# Nanobody substitutions at an acidic face of an acyl carrier protein

A surface that mixes carboxylates with exposed hydrocarbon poses a chemical problem: a binder must cover the nonpolar groups without stripping water from charges it cannot compensate. The site examined here, on an acyl carrier protein from Streptosporangiales, is such a surface, with aspartates and glutamates lying among leucines across helices and loops. The binder is a 122-residue nanobody. All structures and binding changes come from computation, and none is measured in the laboratory.

Target sequence: MAEPRLTYEELAEIVARCTGVTVEPAALEPPTVRFEELDVDSLGVLSIVAELERRHRLVLGPDAEDTTTPRELLNLVNDLAANGE

Starting nanobody: QVQLVETGGGLVQAGGSLRLSCAASGNTKGIIRMGWYRQAPGKQRELVAAITIGGSTNYADSVQGRFTISRDNAKNAVYLQMNSLTPEDTAVYFCNARRAGFPESGGPIDYWGQGTQVTVSS

Numbering is sequential along each chain and follows no antibody scheme. Every substitution is in the nanobody, and each variant is built on and compared with the template, the best design up to that point.

## The target's loop edge and helical leucines

Pro103Val replaces a CDR3 proline that rests against target Arg57, Leu58 and Val59. The substitution is predicted to leave binding about the same, and the template is retained. Valine packs only on Arg57 but also forms a backbone hydrogen bond with it, which may offset the lost packing.

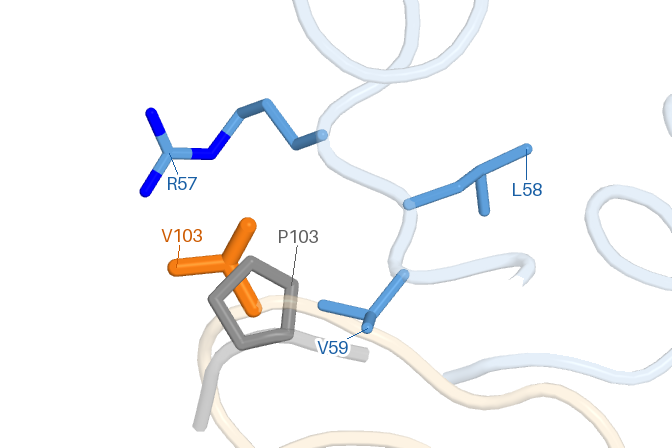
Pro103Val beside target Arg57, Leu58 and Val59, with the old side chain in gray, the new in orange and target residues in blue, as in all close-ups. Here and below, any dashes link polar atoms that lie close in one sampled model; the text counts only contacts that most of the models share.

Ile53Met is paired with Arg99Asn. In CDR2, Ile53 lies against target Glu72 and Leu76, while Arg99 in CDR3 only grazes target Leu80 and Asn83. The variant underperforms the template in modelled binding. Its position on the target is uncertain, so contacts cannot explain the loss, although removing a positive charge near an acidic surface could contribute.

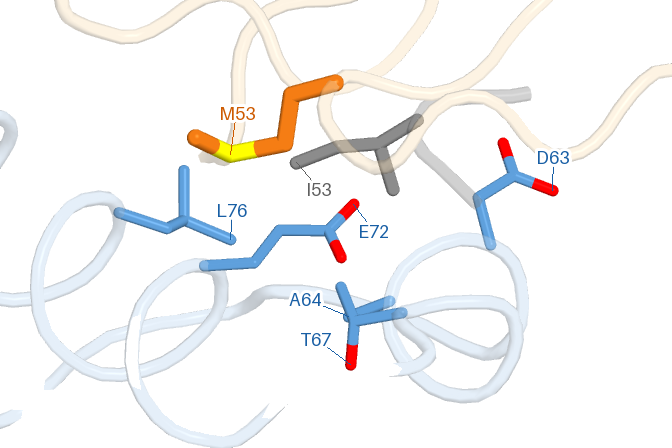
Ile53Met with target Asp63, Ala64, Thr67, Glu72 and Leu76.

Gly30Ile and Ile32Phe both enlarge CDR1 residues. Gly30 skims target Leu76, Asp79 and Leu80, and Ile32 packs on target Asp63 and Leu76. Calculations indicate that the pair disfavors complex formation. No reliable binding geometry emerges; the added bulk may crowd the helix, but neither substitution is isolated.

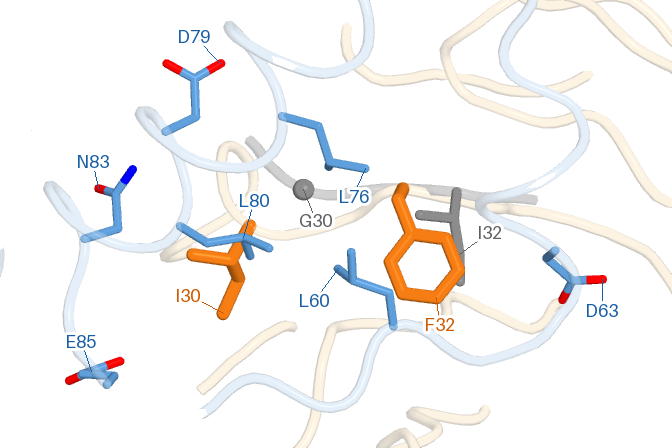
Ile32Phe and Gly30Ile near target Asp63, Leu76, Asp79 and Leu80.

Gly54Val adds a side chain in CDR2 at the fringe of target Asp66, Thr67, Thr68 and Glu72, while Phe102Leu replaces a CDR3 ring lying on target Leu58, Leu80 and Gly84. If tested, this variant should come out far behind the template. The model cannot place it confidently. Reduced cover of the leucines is one possible cause, and a poor fit of valine is another.

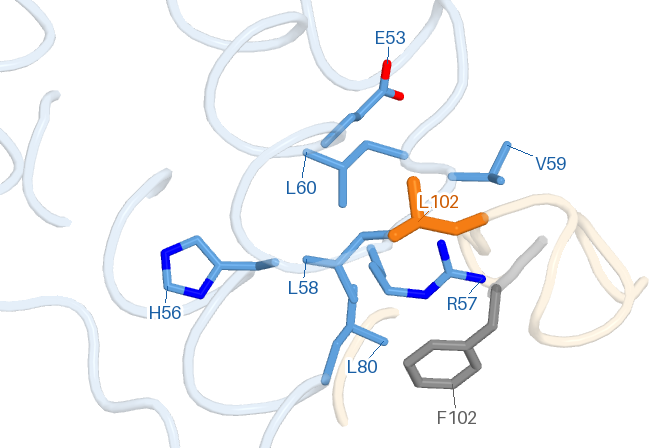
Phe102Leu, laid onto the earlier design's pose, with target Leu58, Val59, Leu60 and Leu80.

Gly101Met alters the CDR3 residue whose backbone hydrogen-bonds to that of target Val59. The prediction is reduced binding, with no well-defined complex. Glycine probably permits a close approach or a backbone conformation that methionine does not.

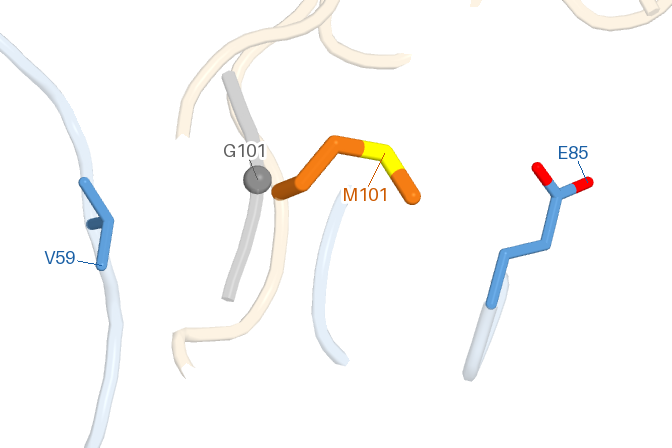
Gly101Met with target Val59 and Glu85.

## The CDR1 rim and the CDR2 turn

Lys29Asn removes a CDR1 charge that sits against target Asp79. The variant roughly matches the template in predicted binding and is not carried forward. Asparagine keeps the Asp79 contact, and binder Ser56 gains hydrogen bonds to target Asp66. The lysine's charge appears to contribute little here.

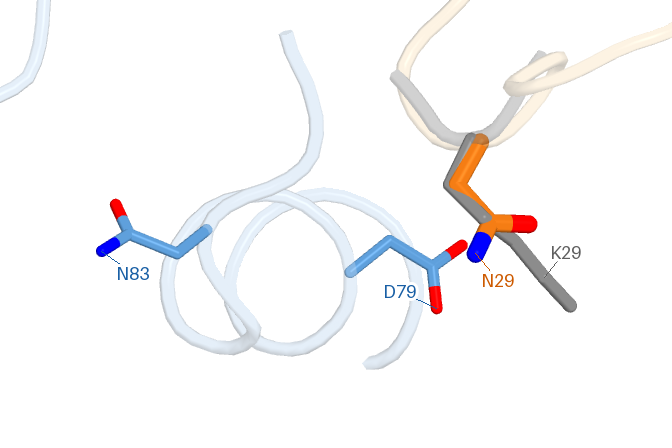
Lys29Asn beside target Asp79 and Asn83.

Gly54Phe is combined with Pro103Val, changing the glycine at the edge of target Asp66 to Thr68 and Glu72, and the proline on target Arg57 to Val59. Calculations indicate that the pair favors complex formation, and it becomes the template. Phe54 spreads over target Ala64, Asp66, Thr67 and Glu72, and Val103 again makes its backbone bond to target Arg57. Binder Ile32 gains contact with target Ala64, although the salt bridge from binder Arg98 to target Asp63 is lost. Since Pro103Val alone is neutral, the gain probably comes from the ring covering a patch that glycine leaves open.

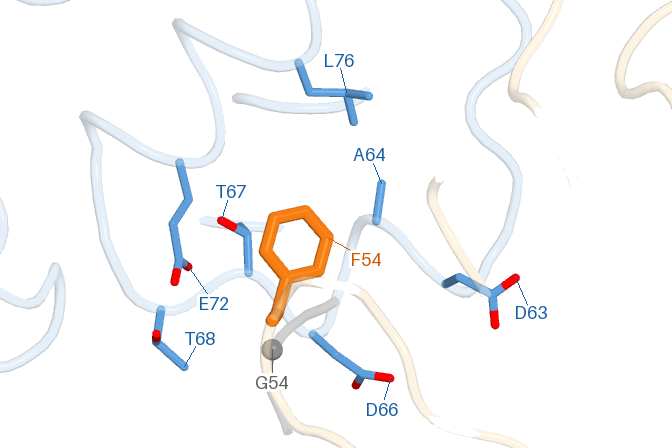
Gly54Phe with target Ala64, Asp66, Thr67, Thr68 and Glu72.

Phe54Leu exchanges that ring, on target Ala64, Asp66, Thr67 and Glu72, for a branched aliphatic group. The variant is expected to fall far behind the template. With no dependable pose to inspect, the inference is that hydrophobicity alone is insufficient and that the patch suits a broad, flat side chain.

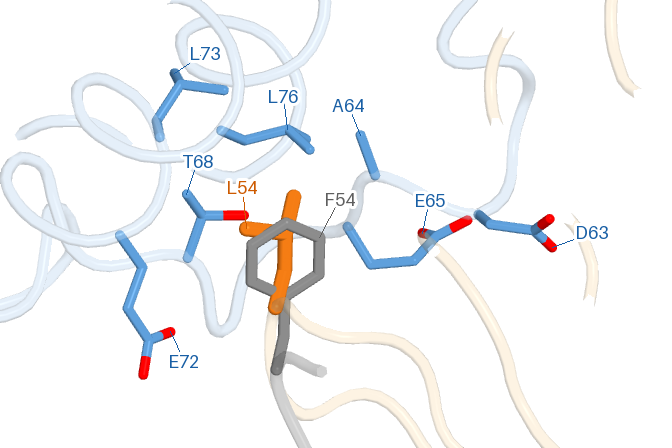
Phe54Leu near target Asp63, Ala64, Glu72 and Leu76.

Lys29Pro and Phe54Asn change both the ring on that patch and a lysine that now packs on target Asp79 and makes a backbone hydrogen bond to target Asn83. Predicted binding drops sharply, and the arrangement of the complex is unresolved. Loss of the ring could be enough, though proline may also distort CDR1.

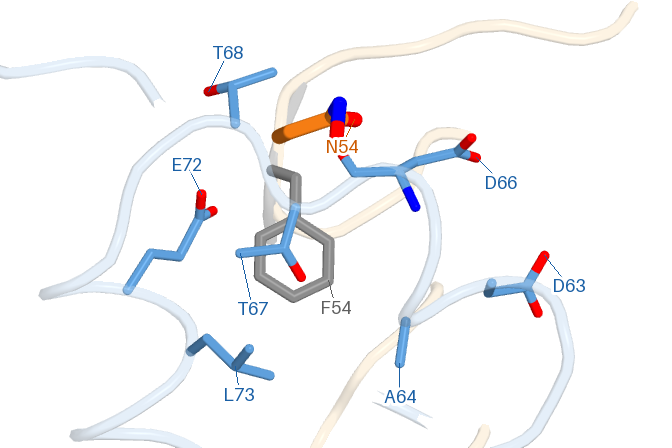
Phe54Asn near target Ala64, Asp66, Thr67 and Glu72.

Thr52Asn and Ile53Arg alter adjacent CDR2 residues. In the template, Thr52 rests on target Asp63, and Ile53 has only marginal contact with target Glu72 and Leu76. The variant far outperforms the template in modelled binding and replaces it. Asn52 hydrogen-bonds to target Asp63 and Asp66, while Arg53 lies along target Leu76 and forms a salt bridge with Asp79. Binder Phe54 also reaches target Asp63, and binder Asn27 meets target Asn83. Supplying partners for three carboxylates plausibly explains the gain, but each substitution's share is unknown.

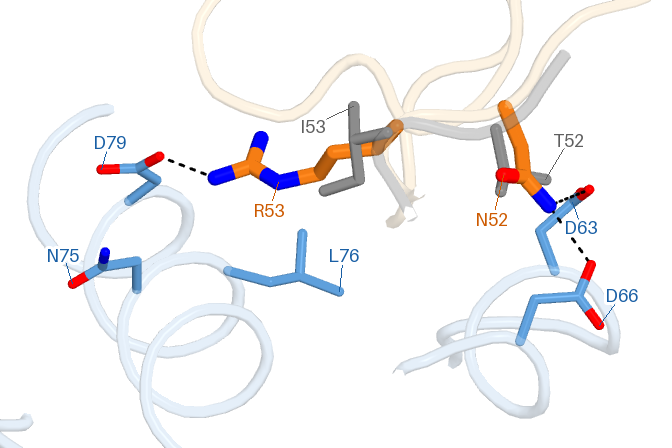
Thr52Asn and Ile53Arg with target Asp63, Asp66, Leu76 and Asp79.

Phe54Leu is next paired with Arg99Phe. The ring now covers target Asp63, Ala64, Asp66, Thr67 and Glu72, and Arg99 packs on target Glu85 and hydrogen-bonds to its backbone. Calculations indicate that the pair strongly disfavors complex formation, and they give no trustworthy pose. Phe54Leu alone causes a large predicted loss in the earlier template, so little can be concluded about Arg99Phe.

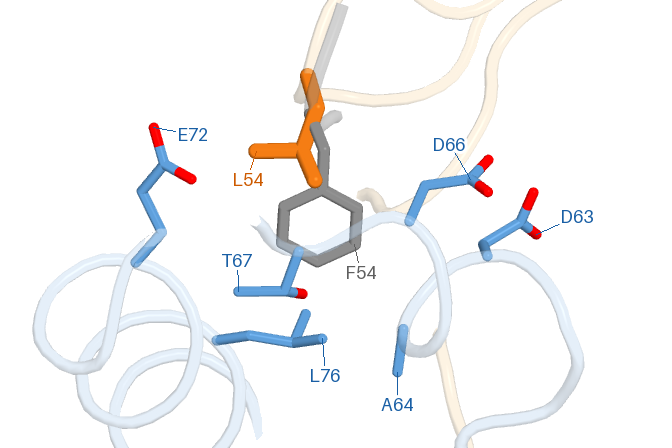
Phe54Leu with target Asp63, Ala64, Asp66, Thr67 and Glu72.

## The surface around target Gly61 and Asp63

Pro108Leu replaces a CDR3 proline in contact with target Val59. This variant should come out ahead of the template, and it is carried forward. Leucine packs on target Gly61 instead. Glycine leaves its backbone exposed, and the longer nonpolar side chain may cover that surface more readily than proline can.

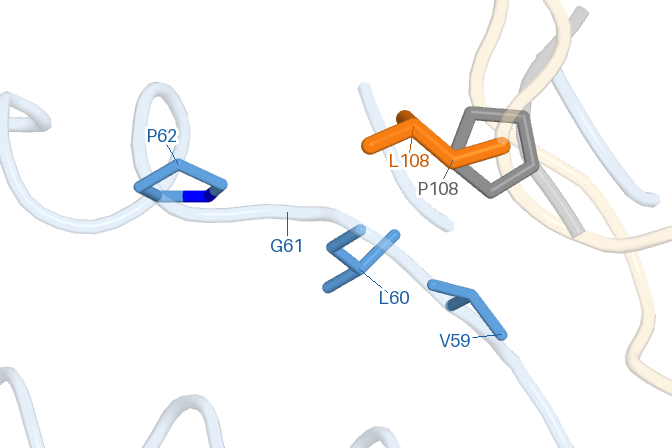
Pro108Leu beside target Val59, Leu60, Gly61 and Pro62.

Arg33Gln neutralizes a CDR1 residue that lies against target Asp63. The predicted effect is weaker binding. Glutamine keeps the contact and even adds a hydrogen bond to Asp63, which suggests that arginine's positive charge is worth more on this acidic surface than one neutral hydrogen bond.

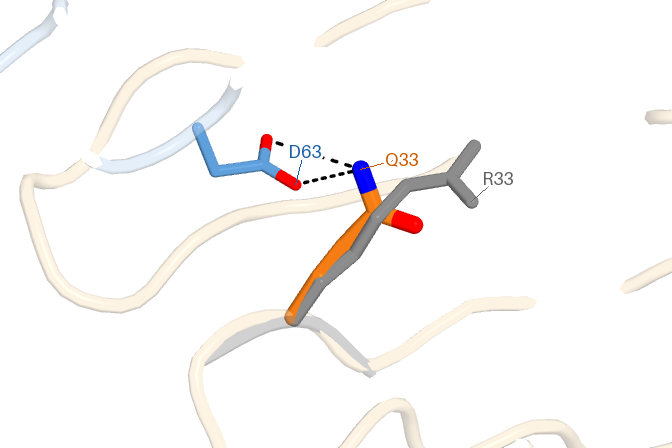
Arg33Gln beside target Asp63.

Phe54Trp enlarges the ring on the patch around target Ala64 and Thr67, and Leu108Gly removes the side chain on target Gly61. The variant falls far short of the template in modelled binding. Tryptophan keeps the ring's contacts, reaches target Leu76 and hydrogen-bonds to Thr67. However, Gly108 only brushes target Val59, and binder Ile32 loses target Asp63 and Ala64. The larger ring may displace its neighbor, or uncovering Gly61 may be costly; the two effects are not separated.

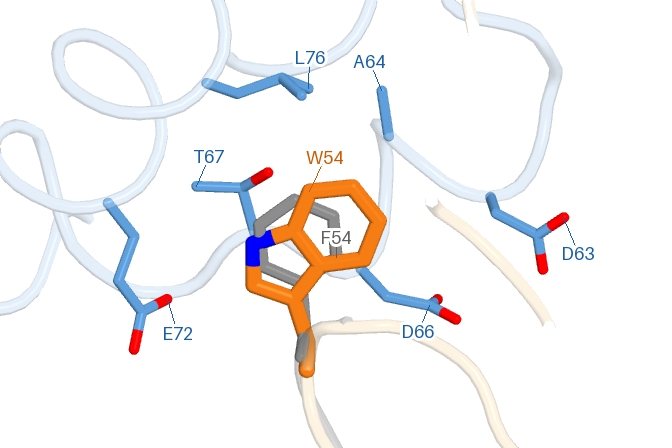
Phe54Trp with target Asp63, Ala64, Asp66, Thr67, Glu72 and Leu76.

Ile32Val shortens the residue on target Asp63 and Ala64, while Phe54Tyr adds a hydroxyl to the ring that shares those partners. Calculations indicate that the pair disfavors complex formation. Tyrosine touches the same target residues as phenylalanine without gaining a hydrogen bond, and Val32 shifts to target Leu76. Either an unpaired hydroxyl or looser packing at Ala64 could be responsible.

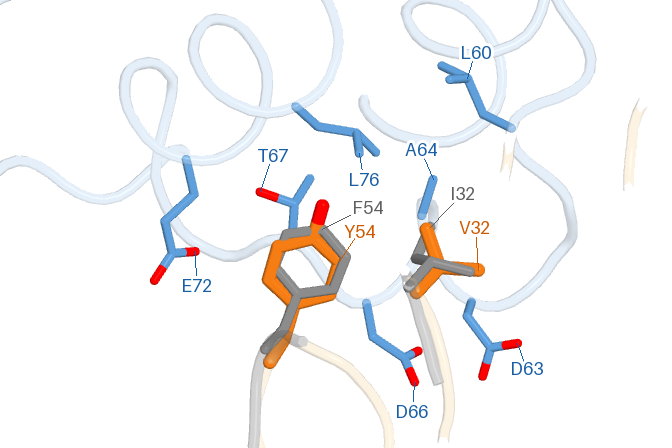
Phe54Tyr and Ile32Val near target Asp63, Ala64, Thr67, Glu72 and Leu76.

Arg33Asp and Arg98His replace two arginines near target Asp63, the first packed against it and the second at the limit of contact. The variant is expected to land far behind the template. Asp33 puts a negative charge close to Asp63, and His98 makes no consistent contact. Repulsion is a likely contributor, in keeping with the smaller predicted loss when position 33 is merely neutralized.

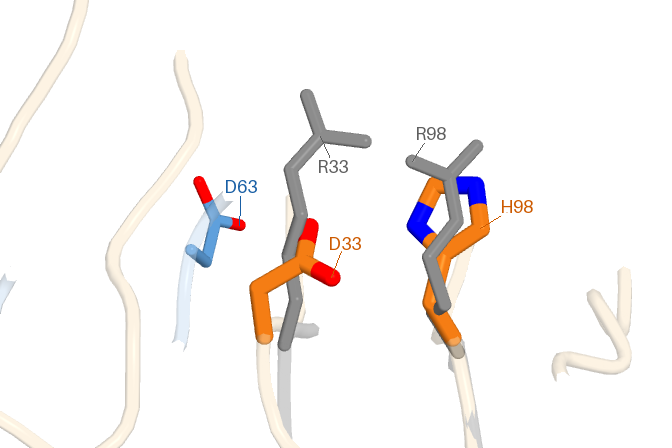
Arg33Asp and Arg98His near target Asp63.

## CDR2 and the flanking loops

Ile32Thr and Arg53Leu alter the isoleucine on target Asp63 and Ala64 and the arginine that spans target Leu76 and Asp79. The prediction is reduced binding. Thr32 moves to Leu76, Leu53 has no stable partner, and binder Ser56 loses its hydrogen bond to target Asp66. Loss of the salt bridge probably matters, though the shorter residue at position 32 may also contribute.

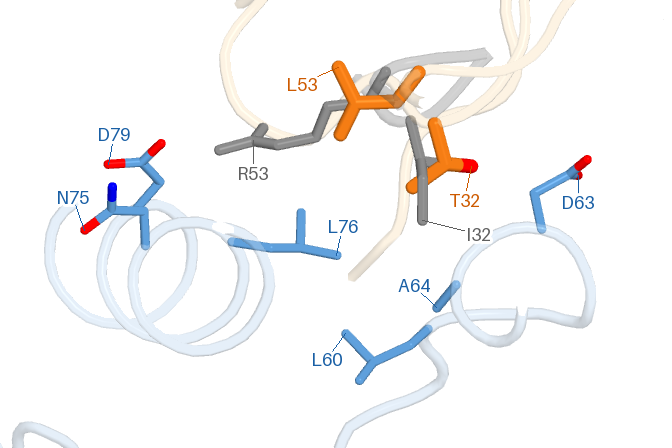
Ile32Thr and Arg53Leu near target Asp63, Ala64, Leu76 and Asp79.

Phe54Gly removes the ring from the patch around target Ala64 and Thr67, and Leu108Glu puts an acid in place of the leucine on target Gly61. The variant underperforms the template by a wide predicted margin. Gly54 makes no lasting contact, and Glu108 packs on target Val59 with its charge near Asp63. Binder Ile32 loses target Ala64, and binder Ser56 loses its bond to target Asp66. The vacated patch and the repulsion are both plausible causes.

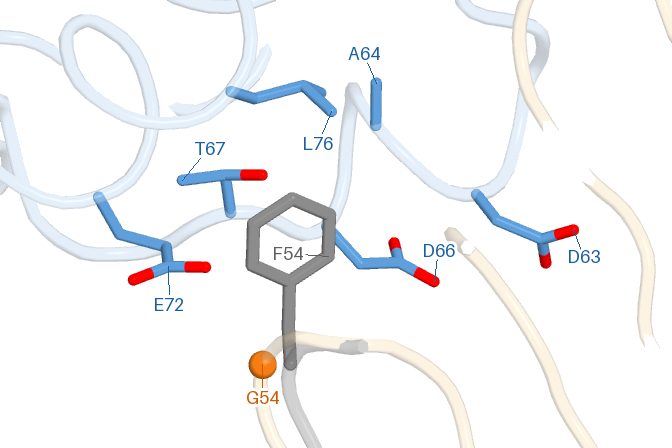
Phe54Gly with target Asp63, Ala64, Asp66, Thr67 and Glu72.

Ser56Ile removes a CDR2 hydrogen bond to target Asp66, and Phe102Ile replaces the ring on target Leu58 and Leu80. Calculations indicate that the pair strongly disfavors complex formation, and no convincing pose is found. Both variants with an aliphatic residue at position 102 fare poorly, which suggests a role for the ring, but each carries a second substitution.

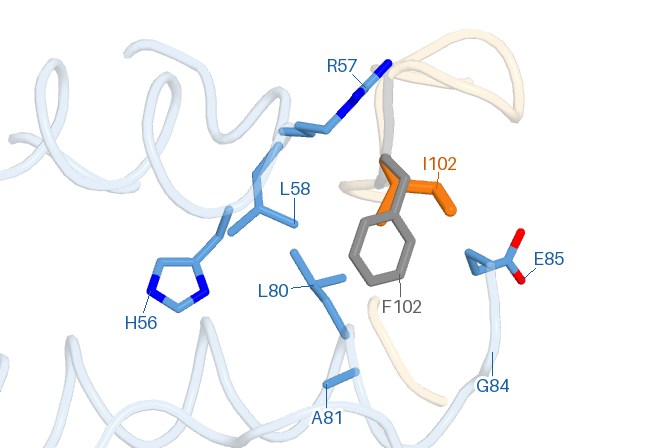
Phe102Ile near target Arg57, Leu58, Leu80 and Gly84.

## The complete interface

The best design overall carries Thr52Asn, Ile53Arg, Gly54Phe, Pro103Val and Pro108Leu. It is predicted to bind far better than the starting nanobody, and its interface is modelled with confidence.

Final nanobody: QVQLVETGGGLVQAGGSLRLSCAASGNTKGIIRMGWYRQAPGKQRELVAAINRFGSTNYADSVQGRFTISRDNAKNAVYLQMNSLTPEDTAVYFCNARRAGFVESGGLIDYWGQGTQVTVSS

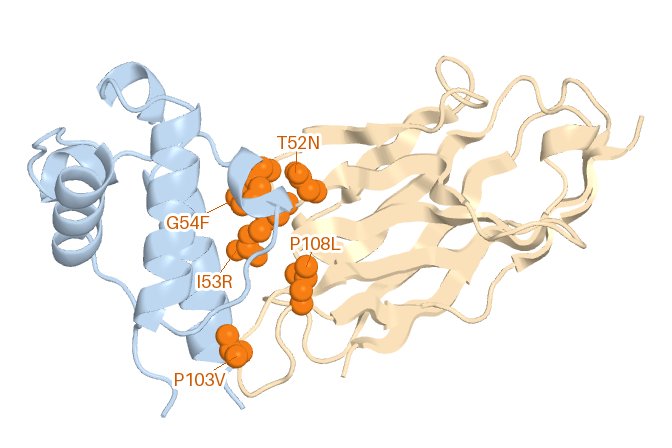
The final complex, with the target in pale blue, the binder in pale orange and side chains that differ from the start as orange spheres.

## What the target asks of a binder

The predictions favor a CDR2 that combines a flat hydrophobe with partners for the target's carboxylates. Phenylalanine at binder position 54 covers the patch around target Ala64 and Thr67. Beside it, Asn52 and Ser56 provide hydrogen bonds to target Asp66, Asn52 also engages target Asp63, and Arg53 reaches across target Leu76 to Asp79. In CDR1, the predictions favor a positive charge at position 33 and, less certainly, isoleucine at 32.

In CDR3, they favor glycine at position 101 for backbone pairing with target Val59, and leucine at 108 over target Gly61. Phenylalanine at 102 appears suited to target Leu58 and Leu80, although it is never varied alone. Binder Ala100, on target Leu60 and Leu80, and binder Glu104, paired with target Arg57, are untested. Position 29 tolerates asparagine, and 103 accepts proline or valine.

The predictions argue against acidic side chains near target Asp63, neutralizing binder Arg33, adding bulk at position 101 and replacing the ring at 54 with a smaller group. Tyrosine and tryptophan at 54 show no advantage in the combinations examined, and an added hydrogen bond does not by itself ensure better predicted binding.